The target is a cupin 2 conserved barrel domain protein from Actinomycetes, or possibly one domain of it. The site spans several of its strands and neighbouring loops, and the binder is an antibody Fv.

Target: MESISLNELAAEKLTEAKQSHSGRAAHTIHGGHTHELRQTVMALLADHDLSEHDSPGEATLQVLQGHVRLTTADDAWDGKTGDYVAIPRTRHALHAVQDSVVMLTVLKDQPGAH

Starting binder: VH: QVQLQESGPGLVAPSQSLSITCTVSGFSLTYYSMNWVRQPPGKGLEWLGMIQQDGTTYYNSALKSRLSISKDNSKSQVFLKMNSLHTDDTARYYCARLDGTGDAYWGQGTTLTVSS VL: DIVLTQSPASLSASVGETVTITCRASGNIKMSLAWYQQKQGKSPQLLVYSADTLADGVPSRFSGSGSGTQYSLKINSLQPEDFGSYYCQHMGLTYDTFGGGTKLEIK

A model of the two together, with the target as the first chain:
């Protein structure tokens, strides 16, 4: 049985993001080649973005701390600490209104699922 | 393993229509959006359009009136149709899975020559 | 829609040199930029995504940088296999666009 404190990890990733040119830092806490489920904790400094992209498969986003805005062509969602959203299967972008940490959960399509 | 393969007519006369099929394996079209990109001989890459996981389509605004993209999820196929062909449409046509998160997969492309 | 302008259109350099290719956007693209390498007769291959993040398997001599409307791809210690064309790409919410390309010749 493996466990992690998400609160401690969030603090660590924010510190790393402040030292990064991109204003971002990420850590995959569950996932890899042999897993269909992937969970990644990401820190974004205020006014930084995660670029427009698709989420592969089914995906959700949990706001661990801060305030983020998720946008698609037709919609926008503001999420604050404790909020959750199912990510639509369209292109989207994520913007940090404040220094923020989120957890992205993705169920990926893998060939021959182990 | 992810694979993409385009197939098309090769040679088509002006004013006719192009139909190209991209057959994919190693992933589901309900999980990823798909893109069409072309490259005229000796020239750069030009995005044509895309079809998203939910079937929504977007097109290059300069070509929109002539383009149609569709897919069949159960057959793992994506289709490009282009009407009213000109000789300027001579190019290599690619399908690609471009998700913006560190993975990019391209087919080998199929060459279309538009000539009388 | 965003227009990308690459410069230079072509470039010659010797093995071991450092080269920089630039891509300018017609508006703020907020780090939504990728770089591709295309060798003659081959499909494009991803080098960099999110402006500054190196794709898996890409040699560390490649790096991307920039923000706002100005972006660069840098190749340190140029190798013979780096010969080919390079394209920047912006991924918008409803479209993609490519720069005009840069042809890199090793000499």
């Amino acid at each position: 049985m493996e466990s992690i404190s998400l609160n401690e990890l969030a603090a660590e990733k924010l510190t790393e993001a402040k030292q990064s040119h991109s204003g971002r830092a990420a850590h995959t806490i569950h996932g890899g080649h042999t897993h269909e489920l992937r969970q990644t904790v990401m820190a974004l400094l205020a006014d930084h973005d995660l670029s427009e992209h698709d989420s592969p498969g089914e995906a959700t986003l949990q706001v661990l701390q801060g305030h983020v805005r998720l946008t698609t062509a037709d919609d926008a969602w503001d999420g604050k600490t404790g909020d959750y959203v199912a990510i639509p299967r369209t292109r989207h972008a994520l913007h940090a209104v404040q220094d923020s940490v989120v957890m992205l959960t993705v169920l990926k399509d893998q060939p021959g699922a182990h | 393993q992810v694979q993409l393969q385009e197939s098309g007519p090769g040679l088509v006369a002006p004013s006719q229509s192009l139909s190209i099929t991209c057959t994919v394996s190693g992933f589901s079209l309900t999980y990823y959006s798909m893109n069409w990109v072309r490259q005229p001989p000796g020239k750069g890459l030009e995005w044509l359009g895309m079809i998203q996981q939910d079937g929504t389509t977007y097109y290059n605004s300069a070509l929109k009136s002539r383009l149609s993209i569709s897919k069949d999820n159960s057959k793992s196929q994506v289709f490009l149709k282009m009407n009213s062909l000109h000789t300027d449409d001579t190019a290599r046509y690619y399908c690609a899975r471009l998700d913006g998160t560190g993975d990019a997969y391209w087919g080998q492309g199929t060459t279309l020559t538009v000539s009388s | 829609d965003i227009v990308l302008t690459q410069s230079p259109a072509s470039l010659s350099a010797s093995v071991g040199e450092t080269v920089t290719i630039t891509c300018r956007a017609s508006g703020n693209i907020k780090m939504s930029l990728a770089w591709y390498q295309q060798k003659q007769g081959k499909s494009p291959q991803l080098l960099v995504y999110s402006a500054d993040t190196l794709a898996d398997g890409v040699p560390s001599r490649f790096s991307g940088s920039g923000s706002g409307t100005q972006y660069s791809l840098k190749i340190n210690s140029l190798q013979p296999e780096d010969f080919g064309s390079y394209y920047c790409q912006h991924m918008g919410l409803t479209y993609d666009t490519f720069g005009g390309g840069t042809k890199l010749e090793i000499k």

Every structure and binding effect here is computed, not measured. Numbering runs sequentially along each chain; H: and L: mark the binder's heavy and light chains, and unprefixed residues are the target's. Each design is compared with the template, the best so far.

In the starting binder, H:Thr101 in CDR-H3 rests on His53, and L:Asp52 in CDR-L2 forms a salt bridge with Arg24. Would you expect H:T101F with L:D52E to loosen the hold?

Prediction: No, it is about unchanged. The phenylalanine reaches Leu104, while the glutamate gives up the salt bridge. Gains and losses may cancel.

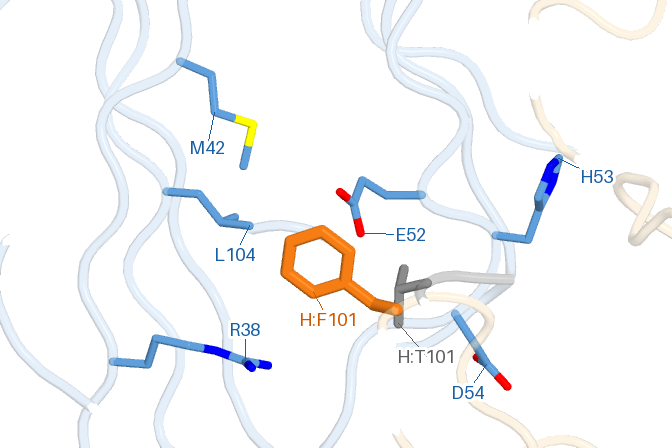
H:T101F near His53 and Leu104, with the old side chain gray, the new one orange and target residues blue. Here and below, any dashes link polar atoms that lie close in one sampled model; the text follows the consensus of the predictions, so the two can differ.

In CDR-H1, H:Gly26 grazes Pro111 and H:Tyr32 lies against Pro56; H:Asp99 in CDR-H3 pairs backbones with Asp54. What is the expected outcome of H:G26R, H:Y32V and H:D99E?

Prediction: Probably unchanged binding. Arginine settles against Pro111, but the other replacements keep only glancing contacts, at surprisingly little net cost.

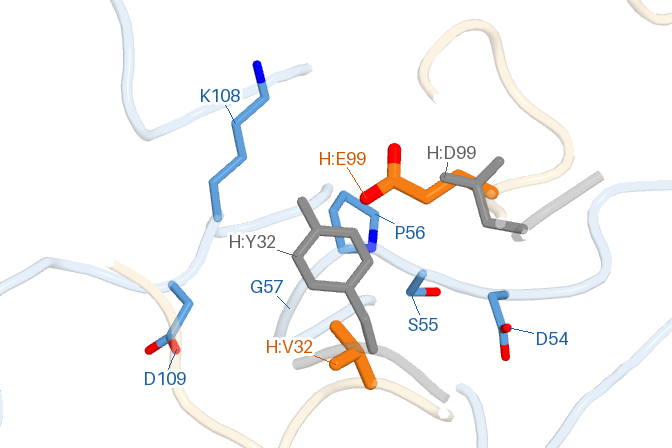
H:D99E and H:Y32V beside Asp54, Ser55 and Pro56.

H:Gly100 brushes Glu52 and His53, and the backbone of L:Gly92 in CDR-L3 hydrogen-bonds to Arg91. H:G100F with L:G92S: good idea or bad?

Prediction: Neither, really; modelled binding holds steady. Serine keeps the backbone bond. The ring takes over His53 from H:Thr101, perhaps just trading one contact for another.

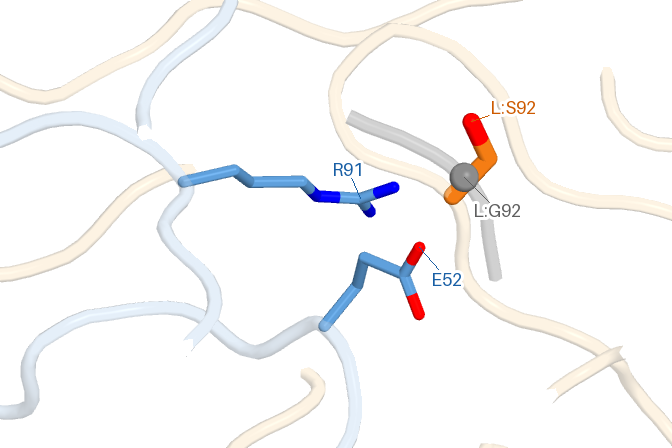
L:G92S beside Glu52 and Arg91.

H:Ser33 hydrogen-bonds to Asp54, while Arg91 is held by the backbone of L:Tyr95 and the charge of L:Asp96. Would ordering H:S33K, L:Y95G and L:D96N give a better binder?

Prediction: No, a far worse one, with no reliable docking. Removing an acid and adding a lysine near Arg91 plausibly makes this region inhospitable to it.

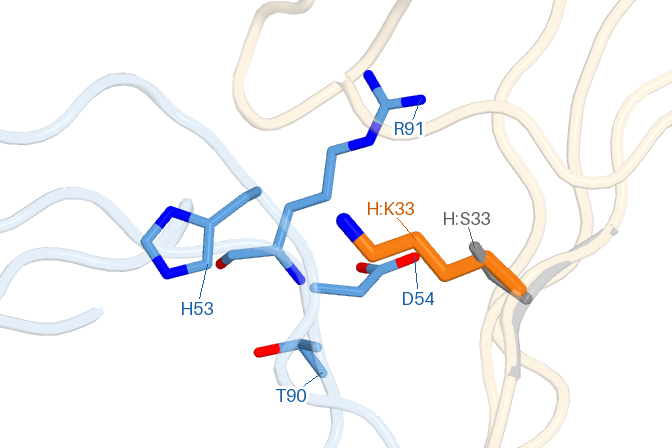
H:S33K laid onto the earlier pose, near Asp54 and Arg91.

H:Gln53 in CDR-H2 leans on Arg89, H:Thr101 on His53, and L:Thr53 has no lasting partner. Would you expect H:Q53Y, H:T101F and L:T53F to loosen the hold?

Prediction: No, they tighten it, and this becomes the template. The pose shifts: H:Tyr53 covers Arg89 and Thr90, L:Phe53 meets Ala26, and H:Phe101 nestles among Met42, Leu50, His53 and Leu104. Burying that greasy patch probably helps, although H:T101F brought no gain in its earlier pairing, so the credit belongs to the set.

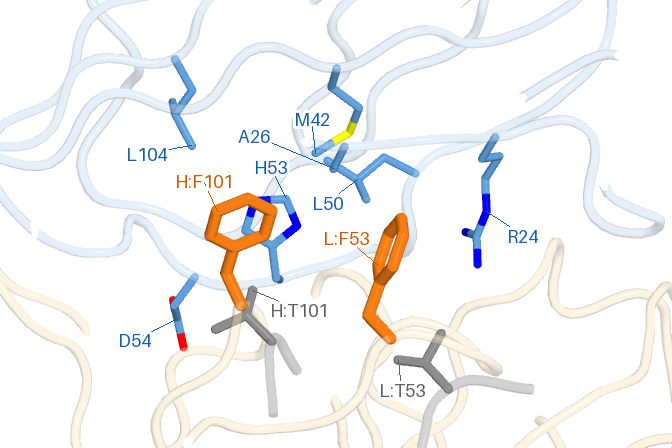
H:T101F and L:T53F with Ala26, Met42, Leu50, His53 and Leu104.

H:Asp103 only skims Arg38 and Lys108, and L:Phe53 sits on Ala26. What should we expect from H:D103E with L:F53M?

Prediction: Probably much weaker binding. Glutamate bridges to Lys108 and methionine finds Met42, but CDR-H1 loses hydrogen bonds to Arg89 and Gln110. The flat ring may have steadied the pose better than a flexible chain.

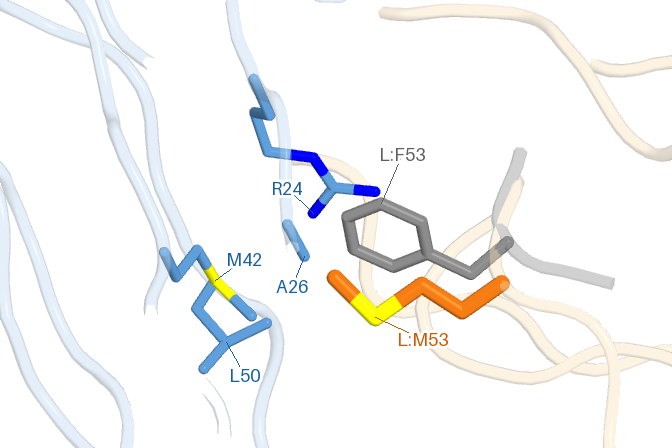
L:F53M among Arg24, Ala26, Met42 and Leu50.

H:Gly100 is just within reach of His53, H:Asp103 of Arg38 and Lys108, and L:Asp52 bonds to Ser22 and Arg24. Are H:G100F, H:D103E and L:D52E a good idea?

Prediction: Bad idea; computed binding drops. The ring contacts Leu50, Glu52 and Leu104, H:Glu103 bridges both basic residues, and L:Glu52 keeps its partners. Yet CDR-H1 again loses contacts, at Glu58, Asp109 and Gln110, which may outweigh the new salt bridges.

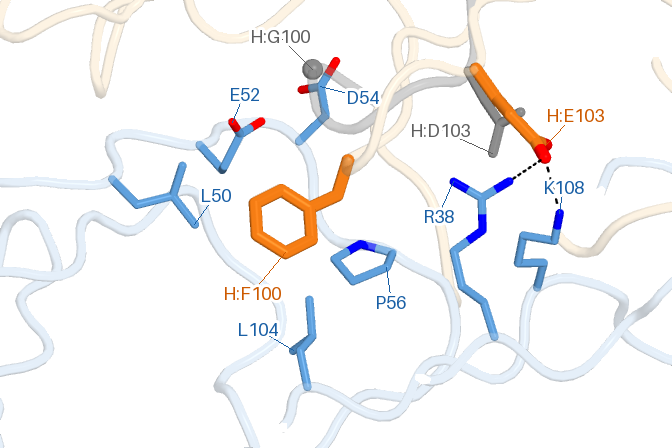
H:G100F and H:D103E near Arg38, Leu50, Leu104 and Lys108, with the old binder laid onto the new pose.

L:Met91 touches Glu52, His53 and Arg91, and L:Tyr95 bonds to Arg91 through its backbone. Would ordering L:M91V with L:Y95T improve on the template?

Prediction: No, the binder is about equivalent. Valine retains only Arg91, which threonine scarcely reaches. Neither large side chain seems essential, though a new bond from L:Ser50 to Arg24 may compensate.

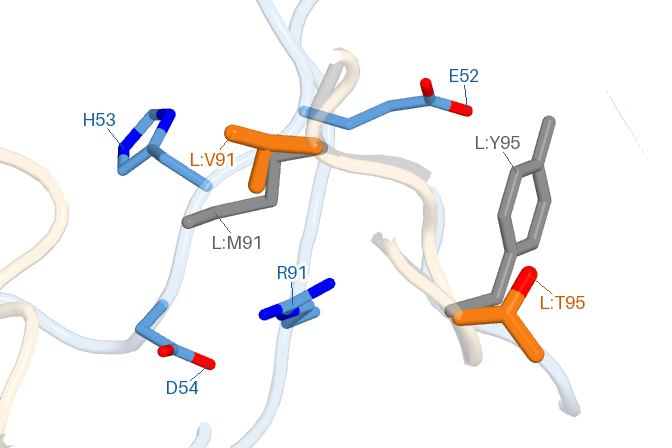
L:M91V and L:Y95T around Glu52, His53 and Arg91.

H:Tyr31 contacts Glu58, Arg89, Gln110 and Ala113; H:Tyr32 lies along Pro56, Gly57 and Asp109; L:Met31 in CDR-L1 covers Ser22 and Arg24. Would H:Y31D, H:Y32S and L:M31K loosen the hold?

Prediction: Yes, greatly, leaving no convincing pose. Losing both rings strips away a broad contact surface, and lysine may be repelled by Arg24.

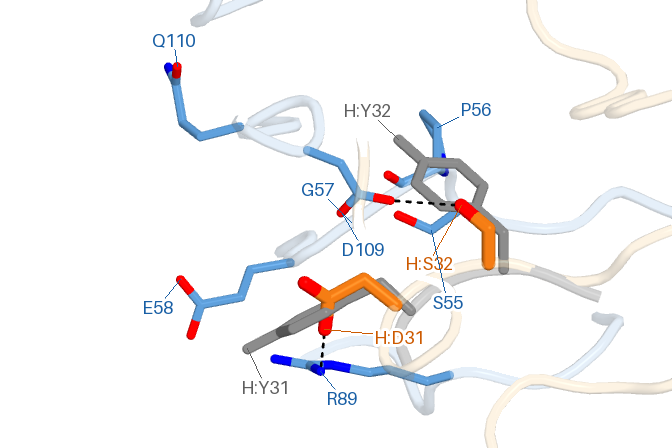
H:Y31D and H:Y32S beside Pro56, Glu58, Arg89 and Asp109.

H:Ser33 bonds to Asp54, and H:Phe101 fills the patch around Leu50 and Leu104. What is the expected outcome of H:S33R with H:F101L?

Prediction: Probably sharply diminished binding, with no dependable placement. Both designs with a long, positive residue at H:33 fare badly, suggesting crowding despite the nearby acid. Leucine may also underfill the patch.

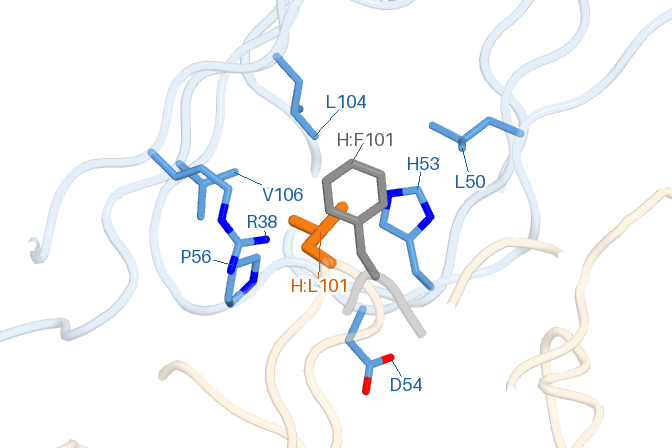
H:F101L near Leu50, His53, Leu104 and Val106.

The backbone of H:Thr30 bonds to Arg89, L:Phe53 touches Ala26, and L:Met91 spans Glu52, His53 and Arg91. H:T30S, L:F53I and L:M91T: good idea or bad?

Prediction: Bad idea; modelled affinity falls steeply. Serine keeps its bond, threonine loses His53, and isoleucine merely grazes Arg24. Since a design with valine at L:91 held up, suspicion falls on the lost ring, without proof.

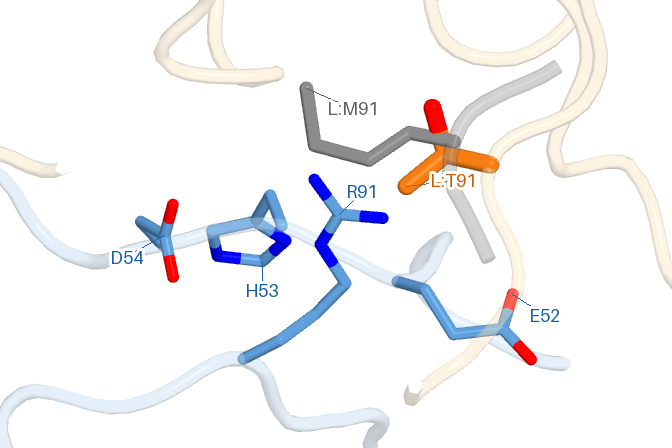
L:M91T beside Glu52, His53 and Arg91.

H:Tyr31 reaches Glu58, Arg89, Gln110 and Ala113, whereas H:Leu98 hardly meets Asp54. Would ordering H:Y31D with H:L98G get you a better binder?

Prediction: No, a comparable one. Aspartate makes only faint contacts, but CDR-H3 gains hydrogen bonds to Arg38, His53 and Asp54, the last from the glycine's backbone. These may offset the missing tyrosine.

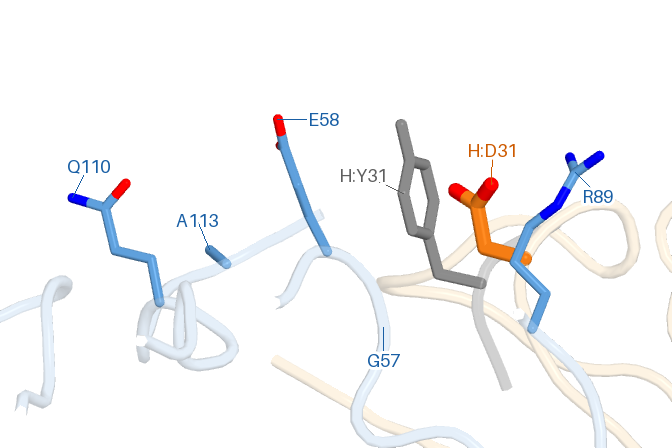
H:Y31D near Gly57, Glu58 and Arg89.

Return to H:Tyr31 and those same partners, adding L:His90, which brushes Glu52, and L:Leu93, tucked against Glu52, Thr72, Arg91 and His92. Would H:Y31N, L:H90N and L:L93E loosen the hold?

Prediction: Yes, severely; no trustworthy pose emerges. The tyrosine can be spared in at least one setting, so a likelier culprit is putting a negative charge in leucine's snug spot beside Glu52.

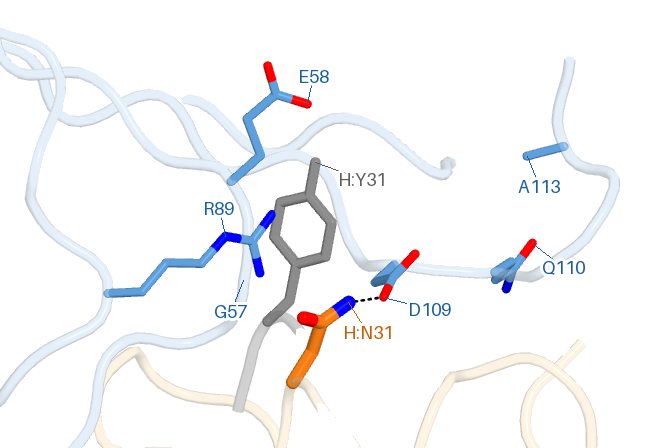
H:Y31N near Glu58, Arg89, Gln110 and Ala113.

H:Phe101 contacts Met42, Leu50, His53 and Leu104, and L:Asp56 in CDR-L2 pairs with Arg38. What should we expect from H:F101M with L:D56S?

Prediction: Probably much diminished binding. Methionine misses Met42 and Leu104, and serine loses the salt bridge. Either loss could be responsible.

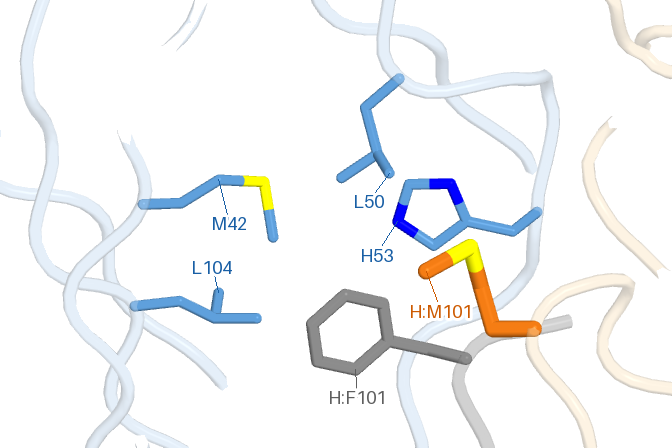
H:F101M with Met42, Leu50, His53 and Leu104.

H:Asp99 pairs backbones with Asp54, and H:Gly100 only brushes His53. H:D99I with H:G100F: good idea or bad?

Prediction: Good idea; computed affinity rises, and both are kept. Isoleucine preserves the backbone bond while removing a negative charge near Asp54. The ring now lies against His53, Pro56, His92 and Val106. Earlier designs with H:G100F did not improve, so its value seems to depend on its neighbours.

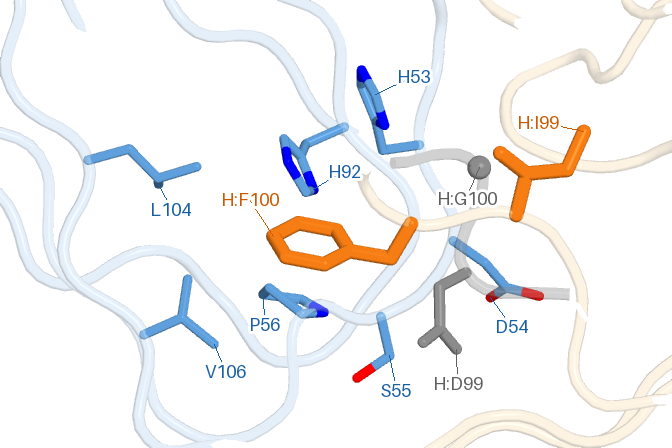
H:G100F and H:D99I among His53, Asp54, Pro56, His92 and Val106.

This design is the overall best, carrying H:Q53Y, H:D99I, H:G100F, H:T101F and L:T53F. It is predicted to bind far better than the starting binder, with moderate confidence in the interface.

Final binder: VH: QVQLQESGPGLVAPSQSLSITCTVSGFSLTYYSMNWVRQPPGKGLEWLGMIQYDGTTYYNSALKSRLSISKDNSKSQVFLKMNSLHTDDTARYYCARLIFFGDAYWGQGTTLTVSS VL: DIVLTQSPASLSASVGETVTITCRASGNIKMSLAWYQQKQGKSPQLLVYSADFLADGVPSRFSGSGSGTQYSLKINSLQPEDFGSYYCQHMGLTYDTFGGGTKLEIK

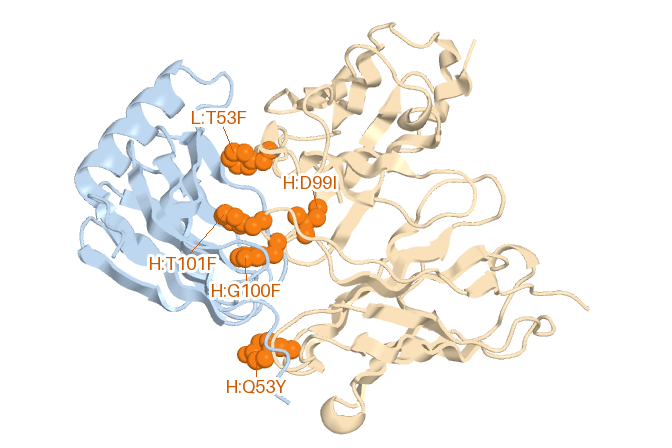
The whole final complex, with the target pale blue, the binder pale orange and changed side chains as orange spheres.

The predictions favor a hydrophobic CDR-H3: isoleucine at H:99, phenylalanine at H:100 against Pro56 and Val106, and phenylalanine at H:101 over Met42, Leu50 and Leu104. Aromatic rings at H:53 and L:53 flank it, while the tyrosines at H:31 and H:32 cover the loops around Gly57 and Asp109. They also favor keeping leucine at L:93 and aspartates at L:52 and L:96, facing Arg24 and Arg91.

They disfavor designs with long basic residues at H:33, glutamate at L:93 or H:103, or non-aromatic replacements for H:Phe101 and L:Phe53. Each was tested only alongside other replacements, so these are leads rather than rules.